The target was a YchJ family protein from Actinomycetes.

Target sequence: SPTTKALYRERISAFVVGDAGYLLRTWHPATRPARLDVEGTADGPRWTGLEILTTTGGSAFHAEGTVAFRAHYTTADGPGVQEEHSRFLRHEGLWVYHSAL

Starting nanobody (VHH), numbered sequentially along the chain: QVQLQESGGGLVQAGGSLRLSCAVSGSTFSINPMDWYRQAPGKQRELVASLLQGPFTYYADSVKGRFTITRDNAKNTVYLQMNSLKPEDTAVYYCHARVTSLDDPDVVYDYWGQGTQVTVSS

Modelled complex:
């Protein structure tokens, strides 16, 4: 992906469709989980909205980027909101997800 | 330095519920992933649930549909809601965090809580 915003959107799509291989390949090696199972259950969160709040860096000319976002979801216990400030870095020339700030 | 403090364990009847908390303190730049592990007597420590990127999570097959991991960023706390508890869930439950260095993205530190006992009686 050419930018961290584009990578962020692709990774969200990969989570939704359960593409663990793509997620692991775009995860920085130091922070990558050893195993990833992204299959949802009927009782798991259902995504209802996604807002990108701010970004820093993350263009073709940057070495680092961040994306702050708010994800809205529902569960059996009612609606919820998850916020995260995600850090992205170049690894071997490609953008990868590193960690939450 | 990061400190993890678990709470919420105890004795509960089969079919009951407990909510474990893991409070995170100290200066951290990232806490990802946050995990719950458990260890029953005579068994190896096993991963129970992980909080991954954003709202995405992982659950061991043995707890899917019964356990839910969540985070409250305002309180710097991760929770494990455990419903429909079974005697087989009896174990010491540990909170685990991987914390990254701002200066070197290849350097990570693993932190563990002291554990909290969950005992499910039949």
């Amino acid at each position: 992906s050419p930018t961290t915003k584009a990578l962020y959107r692709e990774r969200i799509s990969a989570f939704v469709v359960g593409d663990a291989g793509y997620l692991l390949r775009t995860w920085h090696p130091a922070t990558r989980p050893a195993r990833l199972d992204v299959e949802g259950t009927a009782d798991g969160p259902r995504w209802t909205g996604l807002e990108i709040l701010t970004t820093t860096g993350g263009s073709a000319f940057h070495a680092e980027g961040t994306v702050a976002f708010r994800a809205h979801y529902t569960t059996a216990d009612g609606p919820g909101v998850q916020e995260e400030h995600s850090r992205f870095l170049r690894h071997e020339g490609l953008w990868v997800y590193h960690s939450a700030l | 330095q990061v400190q993890l403090q678990e709470s919420g364990g105890g004795l509960v009847q089969a079919g009951g519920s407990l909510r474990l908390s893991c409070a995170v303190s100290g200066s951290t730049f990232s806490i990802n992933p946050m995990d719950w592990y458990r260890q029953a007597p005579g068994k190896q420590r096993e991963l129970v649930a992980s909080l991954l990127q954003g709202p995405f999570t992982y659950y061991a097959d043995s707890v899917k549909g019964r356990f839910t991991i969540t985070r409250d960023n305002a309180k710097n706390t991760v929770y494990l809601q455990m419903n429909s508890l079974k005697p087989e869930d009896t174990a010491v439950y540990y909170c685990h965090a991987r914390v990254t260095s701002l200066d070197d993205p290849d350097v990570v530190y693993d932190y563990w809580g002291q554990g909290t006992q969950v005992t499910v009686s039949s």

Nothing was measured in the lab: all structures and all effects on binding were computed.

The first variant carried p.Asp106Phe in the binder's CDR3, where the aspartate had only grazed target loop residues His28 and Ala30. Predicted binding was on par with that of the starting sequence, which remained the working design. The phenylalanine packed against target His28 and His91, while binder Phe56 lost contact with target Ile12. The gain and the loss may have offset each other.

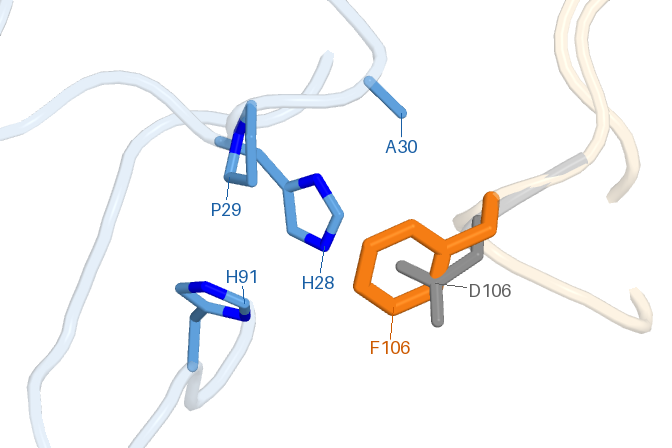
Close-up of p.Asp106Phe near target His28, Pro29, Ala30 and His91, with the old side chain in gray, the new one in orange and target residues in blue. Only one of the repeated predictions is pictured each time, with dashes for its possible hydrogen bonds; a bond that most other predictions lack is treated as absent in the text.

In CDR1, p.Phe29Trp enlarged a ring that had lightly brushed target Leu101. After this mutation, the binder was predicted to bind as before, and the working design stood. The tryptophan made no lasting target contact, so its extra surface probably had nothing to pack against.

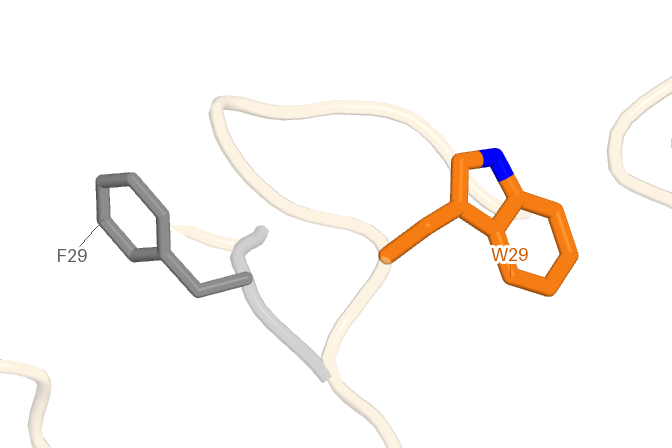
Close-up of p.Phe29Trp, with the old binder laid onto the new pose and no target residue near enough to draw.

The mutation p.Asp106Tyr returned to the aspartate at the edge of target His28 and Ala30. This variant was expected to bind about as tightly as the working design and was not kept. The tyrosine packed on target His28 and the pose shifted. Binder Phe56 reached target Leu23 and Trp27, and binder Thr57 formed a backbone hydrogen bond with target Asp37. However, binder Asn32 stopped packing on target Ser99, and binder Pro55 on target Ala71, so the shift seemed to be an even trade.

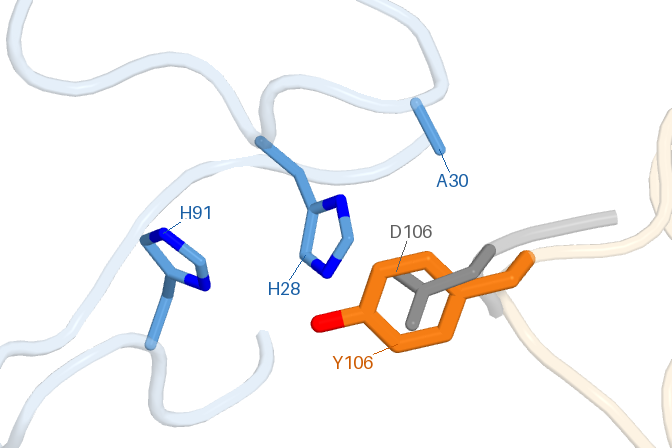
Close-up of p.Asp106Tyr with target His28, Ala30 and His91.

One variant combined p.Asn32Arg in CDR1 with p.Thr100Arg in CDR3. The asparagine had hydrogen-bonded to target Tyr97 and packed on target Ser99, while the threonine had rested on target His98. Predicted binding was worse than that of the working design, and the pair was dropped. No reliable pose emerged. Two long, positive side chains may have crowded this target strand, though neither was tested separately.

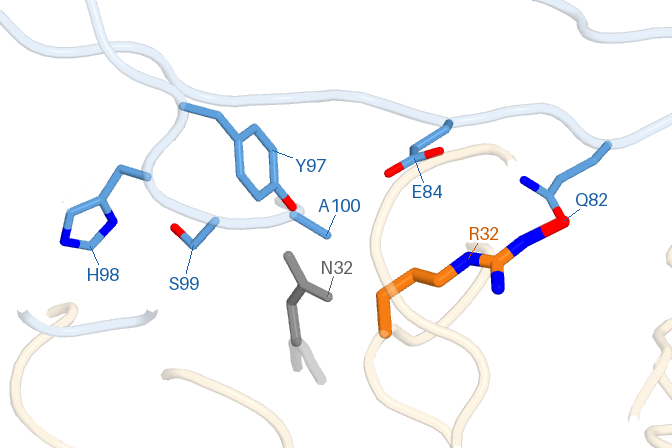
Close-up of p.Asn32Arg with target Gln82, Glu84, Tyr97, His98, Ser99 and Ala100.

In CDR2, p.Leu52Tyr was paired with p.Gln53Lys. The leucine had packed on target Trp27 and Pro33. The glutamine had hydrogen-bonded to target Arg11 and lain against target Phe15 and Tyr97. After these mutations, the binder was predicted to bind more loosely, and both were discarded. Its placement became uncertain. Lysine cannot accept a hydrogen bond from arginine and carries the same charge, while tyrosine is bulkier than leucine, so either could have been responsible.

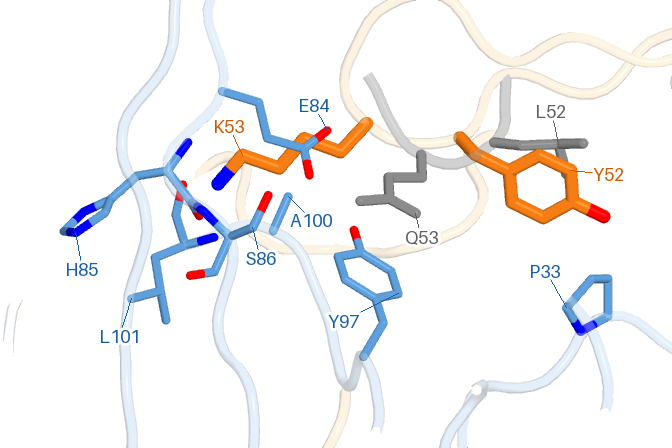
Close-up of p.Gln53Lys and p.Leu52Tyr, laid onto the earlier design's pose, with target Pro33, Arg35, Glu84, His85, Ser86, Tyr97, Ala100 and Leu101.

The mutations p.Ser30Asn and p.Phe56Arg replaced a CDR1 serine that had hydrogen-bonded to target Ser99 and a CDR2 ring that had packed on target Ile12, Phe15 and Trp47. This variant was expected to bind less tightly than the working design and was set aside. It could not be placed with confidence. Putting a charge into a hydrophobic patch was a plausible cause, but the serine mutation may also have contributed.

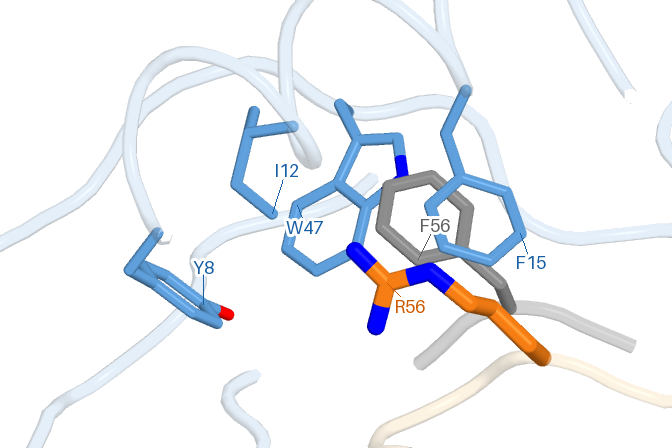
Close-up of p.Phe56Arg with target Tyr8, Ile12, Phe15 and Trp47.

In CDR3, p.Leu102Gln replaced a leucine in marginal contact with target Arg87. Predicted binding matched that of the working design, which was retained. The glutamine held no steady contact, although binder Asn32 gained a hydrogen bond to the backbone of target His98. The leucine side chain had apparently contributed little.

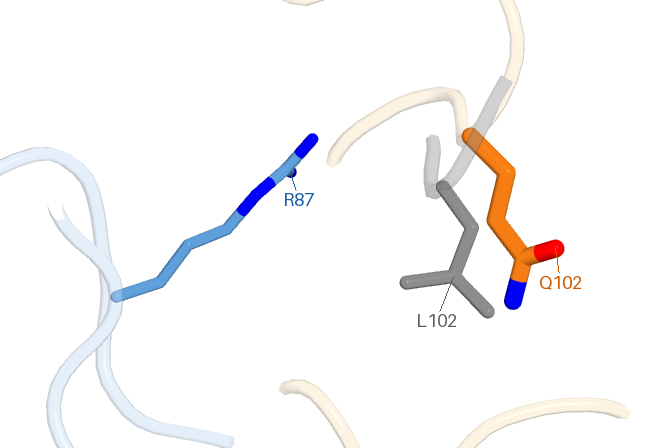
Close-up of p.Leu102Gln with target Arg87.

Further along CDR3, p.Val108Phe changed a valine that had packed on target Ala30. After this mutation, the binder was predicted to bind more weakly, so the valine stayed. No dependable pose was found. The space against this target loop may have suited a compact side chain but not an aromatic ring.

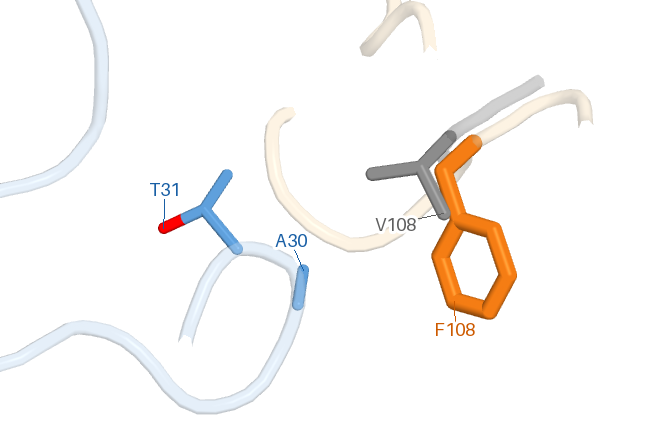
Close-up of p.Val108Phe with target Ala30 and Thr31.

Another CDR2 variant joined p.Gln53Val with p.Tyr58Lys. The glutamine had engaged target Arg11, Phe15 and Tyr97, and the tyrosine had lain against target Asp37. The variant was expected to hold the target less tightly than the working design and was dropped. Its binding mode was unresolved. Valine could not have kept the hydrogen bond to target Arg11, and any attraction between the lysine and target Asp37 was apparently not enough to rescue the pair.

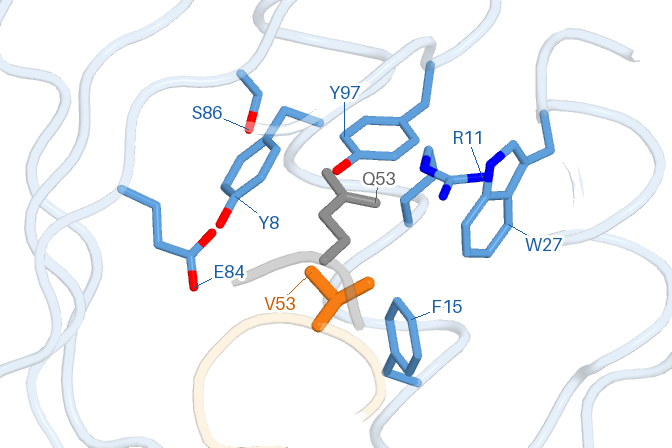
Close-up of p.Gln53Val with target Tyr8, Arg11, Phe15, Trp27, Glu84, Ser86 and Tyr97.

The single mutation p.Gln53Ile altered the same glutamine, with its hydrogen bond to target Arg11 and its two aromatic neighbors. Predicted binding fell below that of the working design, and the glutamine was kept. Again there was no trustworthy pose. With this position isolated, the result suggested that the site needed the reach and polar amide of glutamine, which a branched hydrocarbon could not supply.

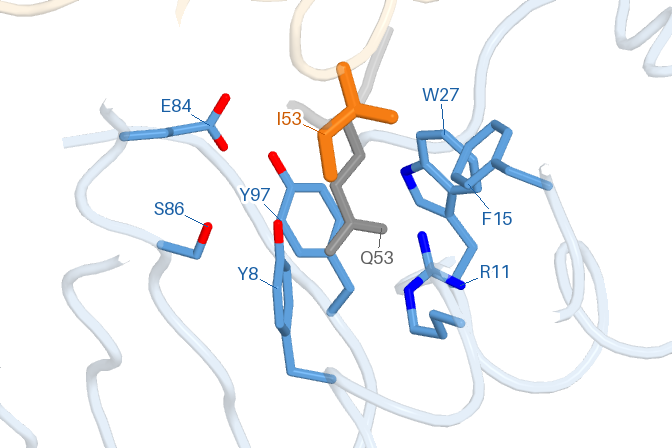
Close-up of p.Gln53Ile with target Tyr8, Arg11, Phe15, Trp27, Glu84, Ser86 and Tyr97.

With p.Leu102Pro, proline replaced the leucine that had skimmed target Arg87. The binder was predicted to bind much as before, and the working design was unchanged. The proline had no persistent target contact. Tolerance of both glutamine and proline suggested that this side chain lay at the fringe of the interface.

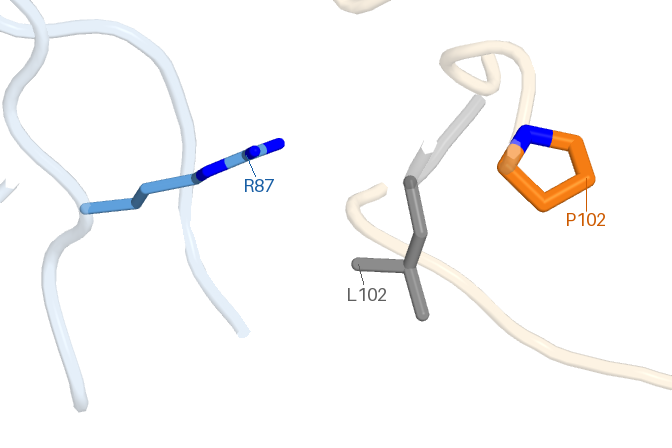
Close-up of p.Leu102Pro with target Arg87.

The CDR3 mutations p.Thr100Ser and p.Ser101Glu came together. The threonine had packed on target His98, and the serine had only brushed target Arg87. This variant was expected to bind more tightly than the working design and took its place, carrying both mutations forward. Binder Ser100 now only grazed target His98, and binder Glu101 remained in slight contact with target Arg87. The contacts did not explain the gain. Relief of crowding or a loose attraction to the arginine was possible, but neither mutation could be credited alone.

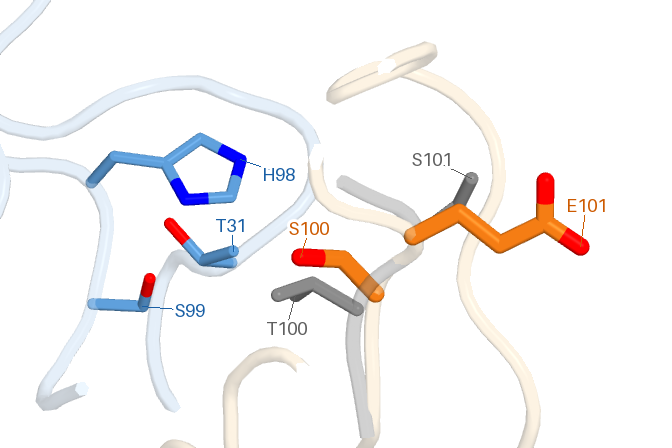
Close-up of p.Thr100Ser and p.Ser101Glu with target Thr31, His98 and Ser99.

On this background, p.Tyr58Thr shortened a CDR2 residue that had packed on target loop residues Arg35 and Asp37. Predicted binding was level with that of the working design, so the tyrosine stayed. The threonine hydrogen-bonded to the backbone of target Asp37, which may have made up for the lost ring packing.

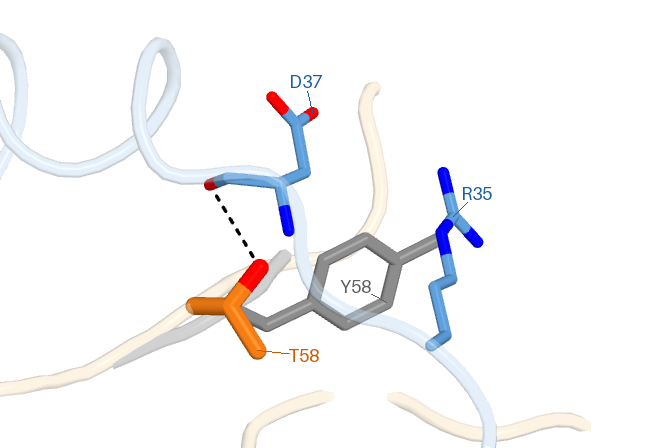
Close-up of p.Tyr58Thr with target Arg35 and Asp37.

The mutation p.Asp106Ser removed the charge from the residue bordering target His28 and Ala30. Afterwards, the binder was predicted to bind as before, and the mutation was not adopted. The serine just reached target Ala30, and binder Asn32 stopped packing on target Tyr97. Since acidic, aromatic and small polar residues all fared alike, position 106 probably mattered little.

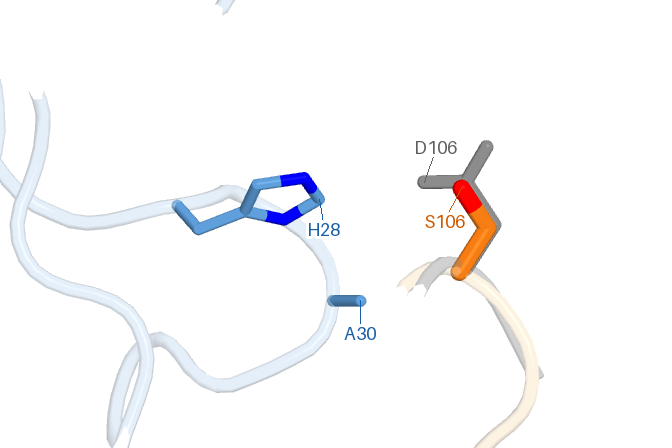
Close-up of p.Asp106Ser with target His28 and Ala30.

In another variant, p.Phe29Leu accompanied p.Gln53Lys. The phenylalanine had no steady target contact in the working design, while the glutamine still met target Arg11, Phe15 and Tyr97. This variant was expected to bind far less tightly than the working design and was discarded. No credible pose remained. The lysine was the likelier cause, since every variant lacking binder Gln53 had fared worse, although an effect of the leucine on CDR1's shape could not be excluded.

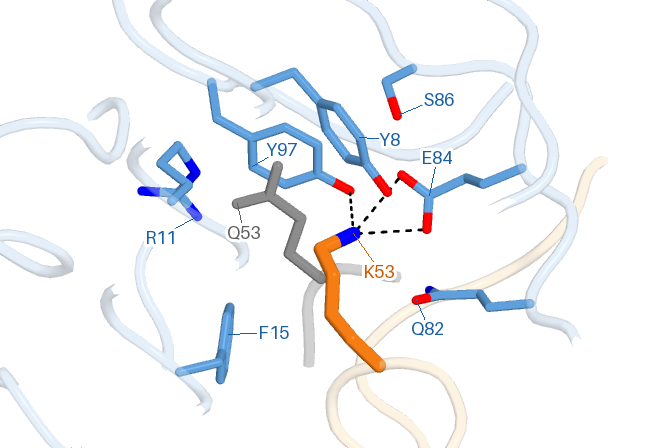
Close-up of p.Gln53Lys with target Tyr8, Arg11, Phe15, Gln82, Glu84, Ser86 and Tyr97.

The mutation p.Tyr58Trp enlarged the ring lying on target Arg35 and Asp37. Predicted binding was comparable to that of the working design, which stayed in place. The tryptophan packed on target Asp37 and Gly40. Binder Ser30, Tyr59 and Lys64 also gained packing on target Leu101, Gly44 and Asp43, respectively. This target loop seemed able to accommodate side chains of very different sizes without rewarding the added contact.

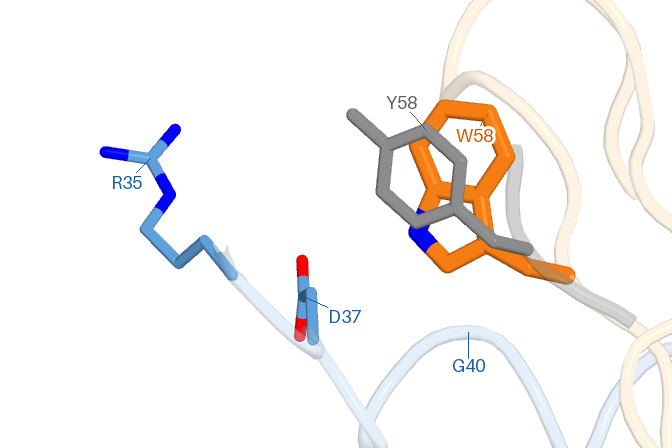
Close-up of p.Tyr58Trp with target Arg35, Asp37 and Gly40.

The pair p.Asn32Asp and p.Pro105Glu introduced two acidic residues. The asparagine had packed on target Tyr97 and Ser99. The CDR3 proline had packed on target Leu89 and His98, with a backbone hydrogen bond to the latter. After these mutations, the binder was predicted to bind far more loosely, and neither was kept. The complex had no well-defined arrangement. Charges against these strands, or loss of the proline's rigidity and nonpolar packing, might have been responsible, but the two effects were not separated.

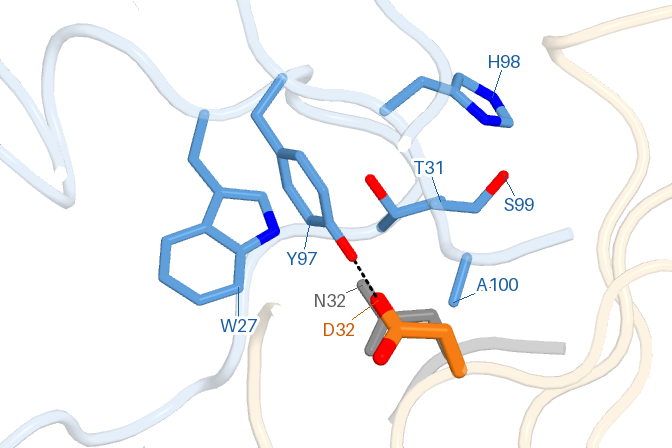
Close-up of p.Asn32Asp with target Trp27, Thr31, Tyr97, His98, Ser99 and Ala100.

In CDR2, p.Gly54Pro replaced a glycine whose backbone had hydrogen-bonded to target Glu84. Taken alone, this mutation was expected to make binding far tighter, and the variant became the working design. The proline packed on target strand residues Phe69, Gln82 and Glu84, and its backbone hydrogen-bonded to target Tyr8. Binder Gln53 gained packing on target Tyr8 and a hydrogen bond to target Ser86. Binder Leu52 packed on target Trp27, while binder Pro55 left target Ala71. The ring probably filled space that glycine had left empty and stiffened the loop in a shape that suited its neighbors.

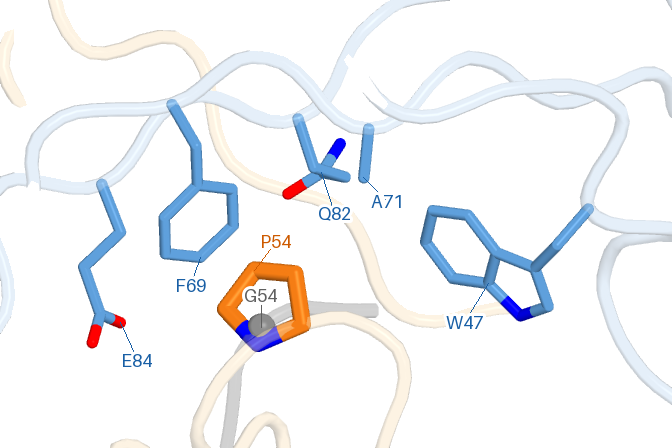
Close-up of p.Gly54Pro with target Trp47, Phe69, Ala71, Gln82 and Glu84.

In CDR1, p.Pro33Ala replaced a binder proline that had faintly touched target Thr31. Predicted binding was better than that of the working design, and the mutation was carried forward. The alanine made no steady target contact. Binder Asn32 gave up its hydrogen bond to target Tyr97 and its packing on target Tyr97 and Ser99, settling on target Thr31 instead. Binder Ser30 gained packing on target Leu101, and framework Asn73 on target Glu83. The benefit was probably indirect, with the less constrained backbone letting CDR1 reseat itself.

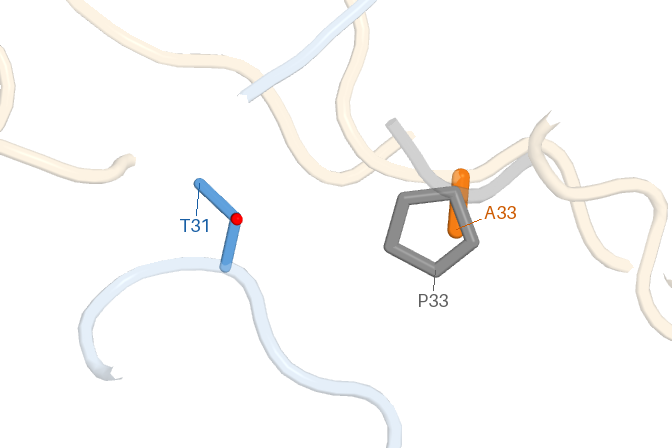
Close-up of p.Pro33Ala with target Thr31.

The best design overall combined p.Pro33Ala, p.Gly54Pro, p.Thr100Ser and p.Ser101Glu. It was predicted to bind far better than the starting nanobody, with a confidently modelled interface.

Final sequence: QVQLQESGGGLVQAGGSLRLSCAVSGSTFSINAMDWYRQAPGKQRELVASLLQPPFTYYADSVKGRFTITRDNAKNTVYLQMNSLKPEDTAVYYCHARVSELDDPDVVYDYWGQGTQVTVSS

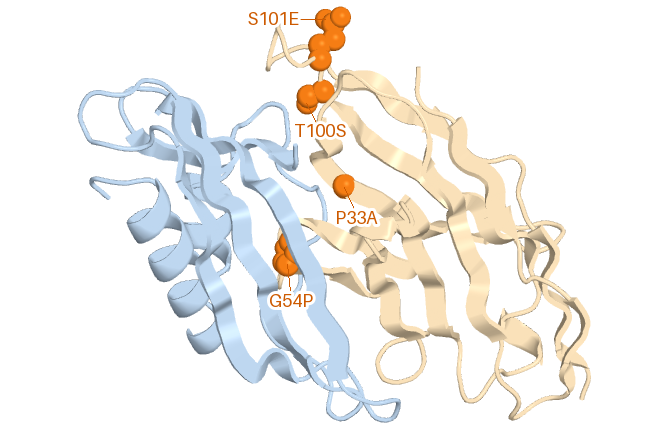
The whole final complex, with the target in pale blue, the binder in pale orange and the side chains that differ from the start as orange spheres.

For this target, the predictions favored an interface centered on CDR2. Binder position 53 needed glutamine, which hydrogen-bonded to target Arg11 and Ser86 and packed on target Tyr8, Glu84 and Tyr97. Position 54 favored proline over glycine, set against target Phe69, Gln82 and Glu84. Nonpolar residues flanked this pair. Binder Leu52 lay on target Trp27 and Pro33, and binder Pro55 on target Ile12, Phe15 and Trp47. Binder Phe56 covered target Arg11, Ile12, Phe15, Leu23, Trp27 and Leu36.

Around this core, the favored design used compact side chains and hydrogen bonds. Binder Ser30 bonded to target Ser99, and the backbone of binder Ile31 to target Ala100. Binder Pro105 rested on target Leu89 and His98, and binder Val108 on target Ala30. Target Asp37 was held by the backbone of binder Thr57 and Tyr59 and by a salt bridge from framework Lys64. The predictions also preferred alanine at binder position 33 and, as a pair, serine at 100 with glutamate at 101.

Binder positions 29, 58, 102 and 106 tolerated the single mutations tried but offered no predicted gain. The predictions argued against replacing binder Gln53 or putting a bulky ring at position 108. They also disfavored charges at 32, 56 and 105, arginine at 100 and tyrosine at 52, though those warnings rested only on paired mutations.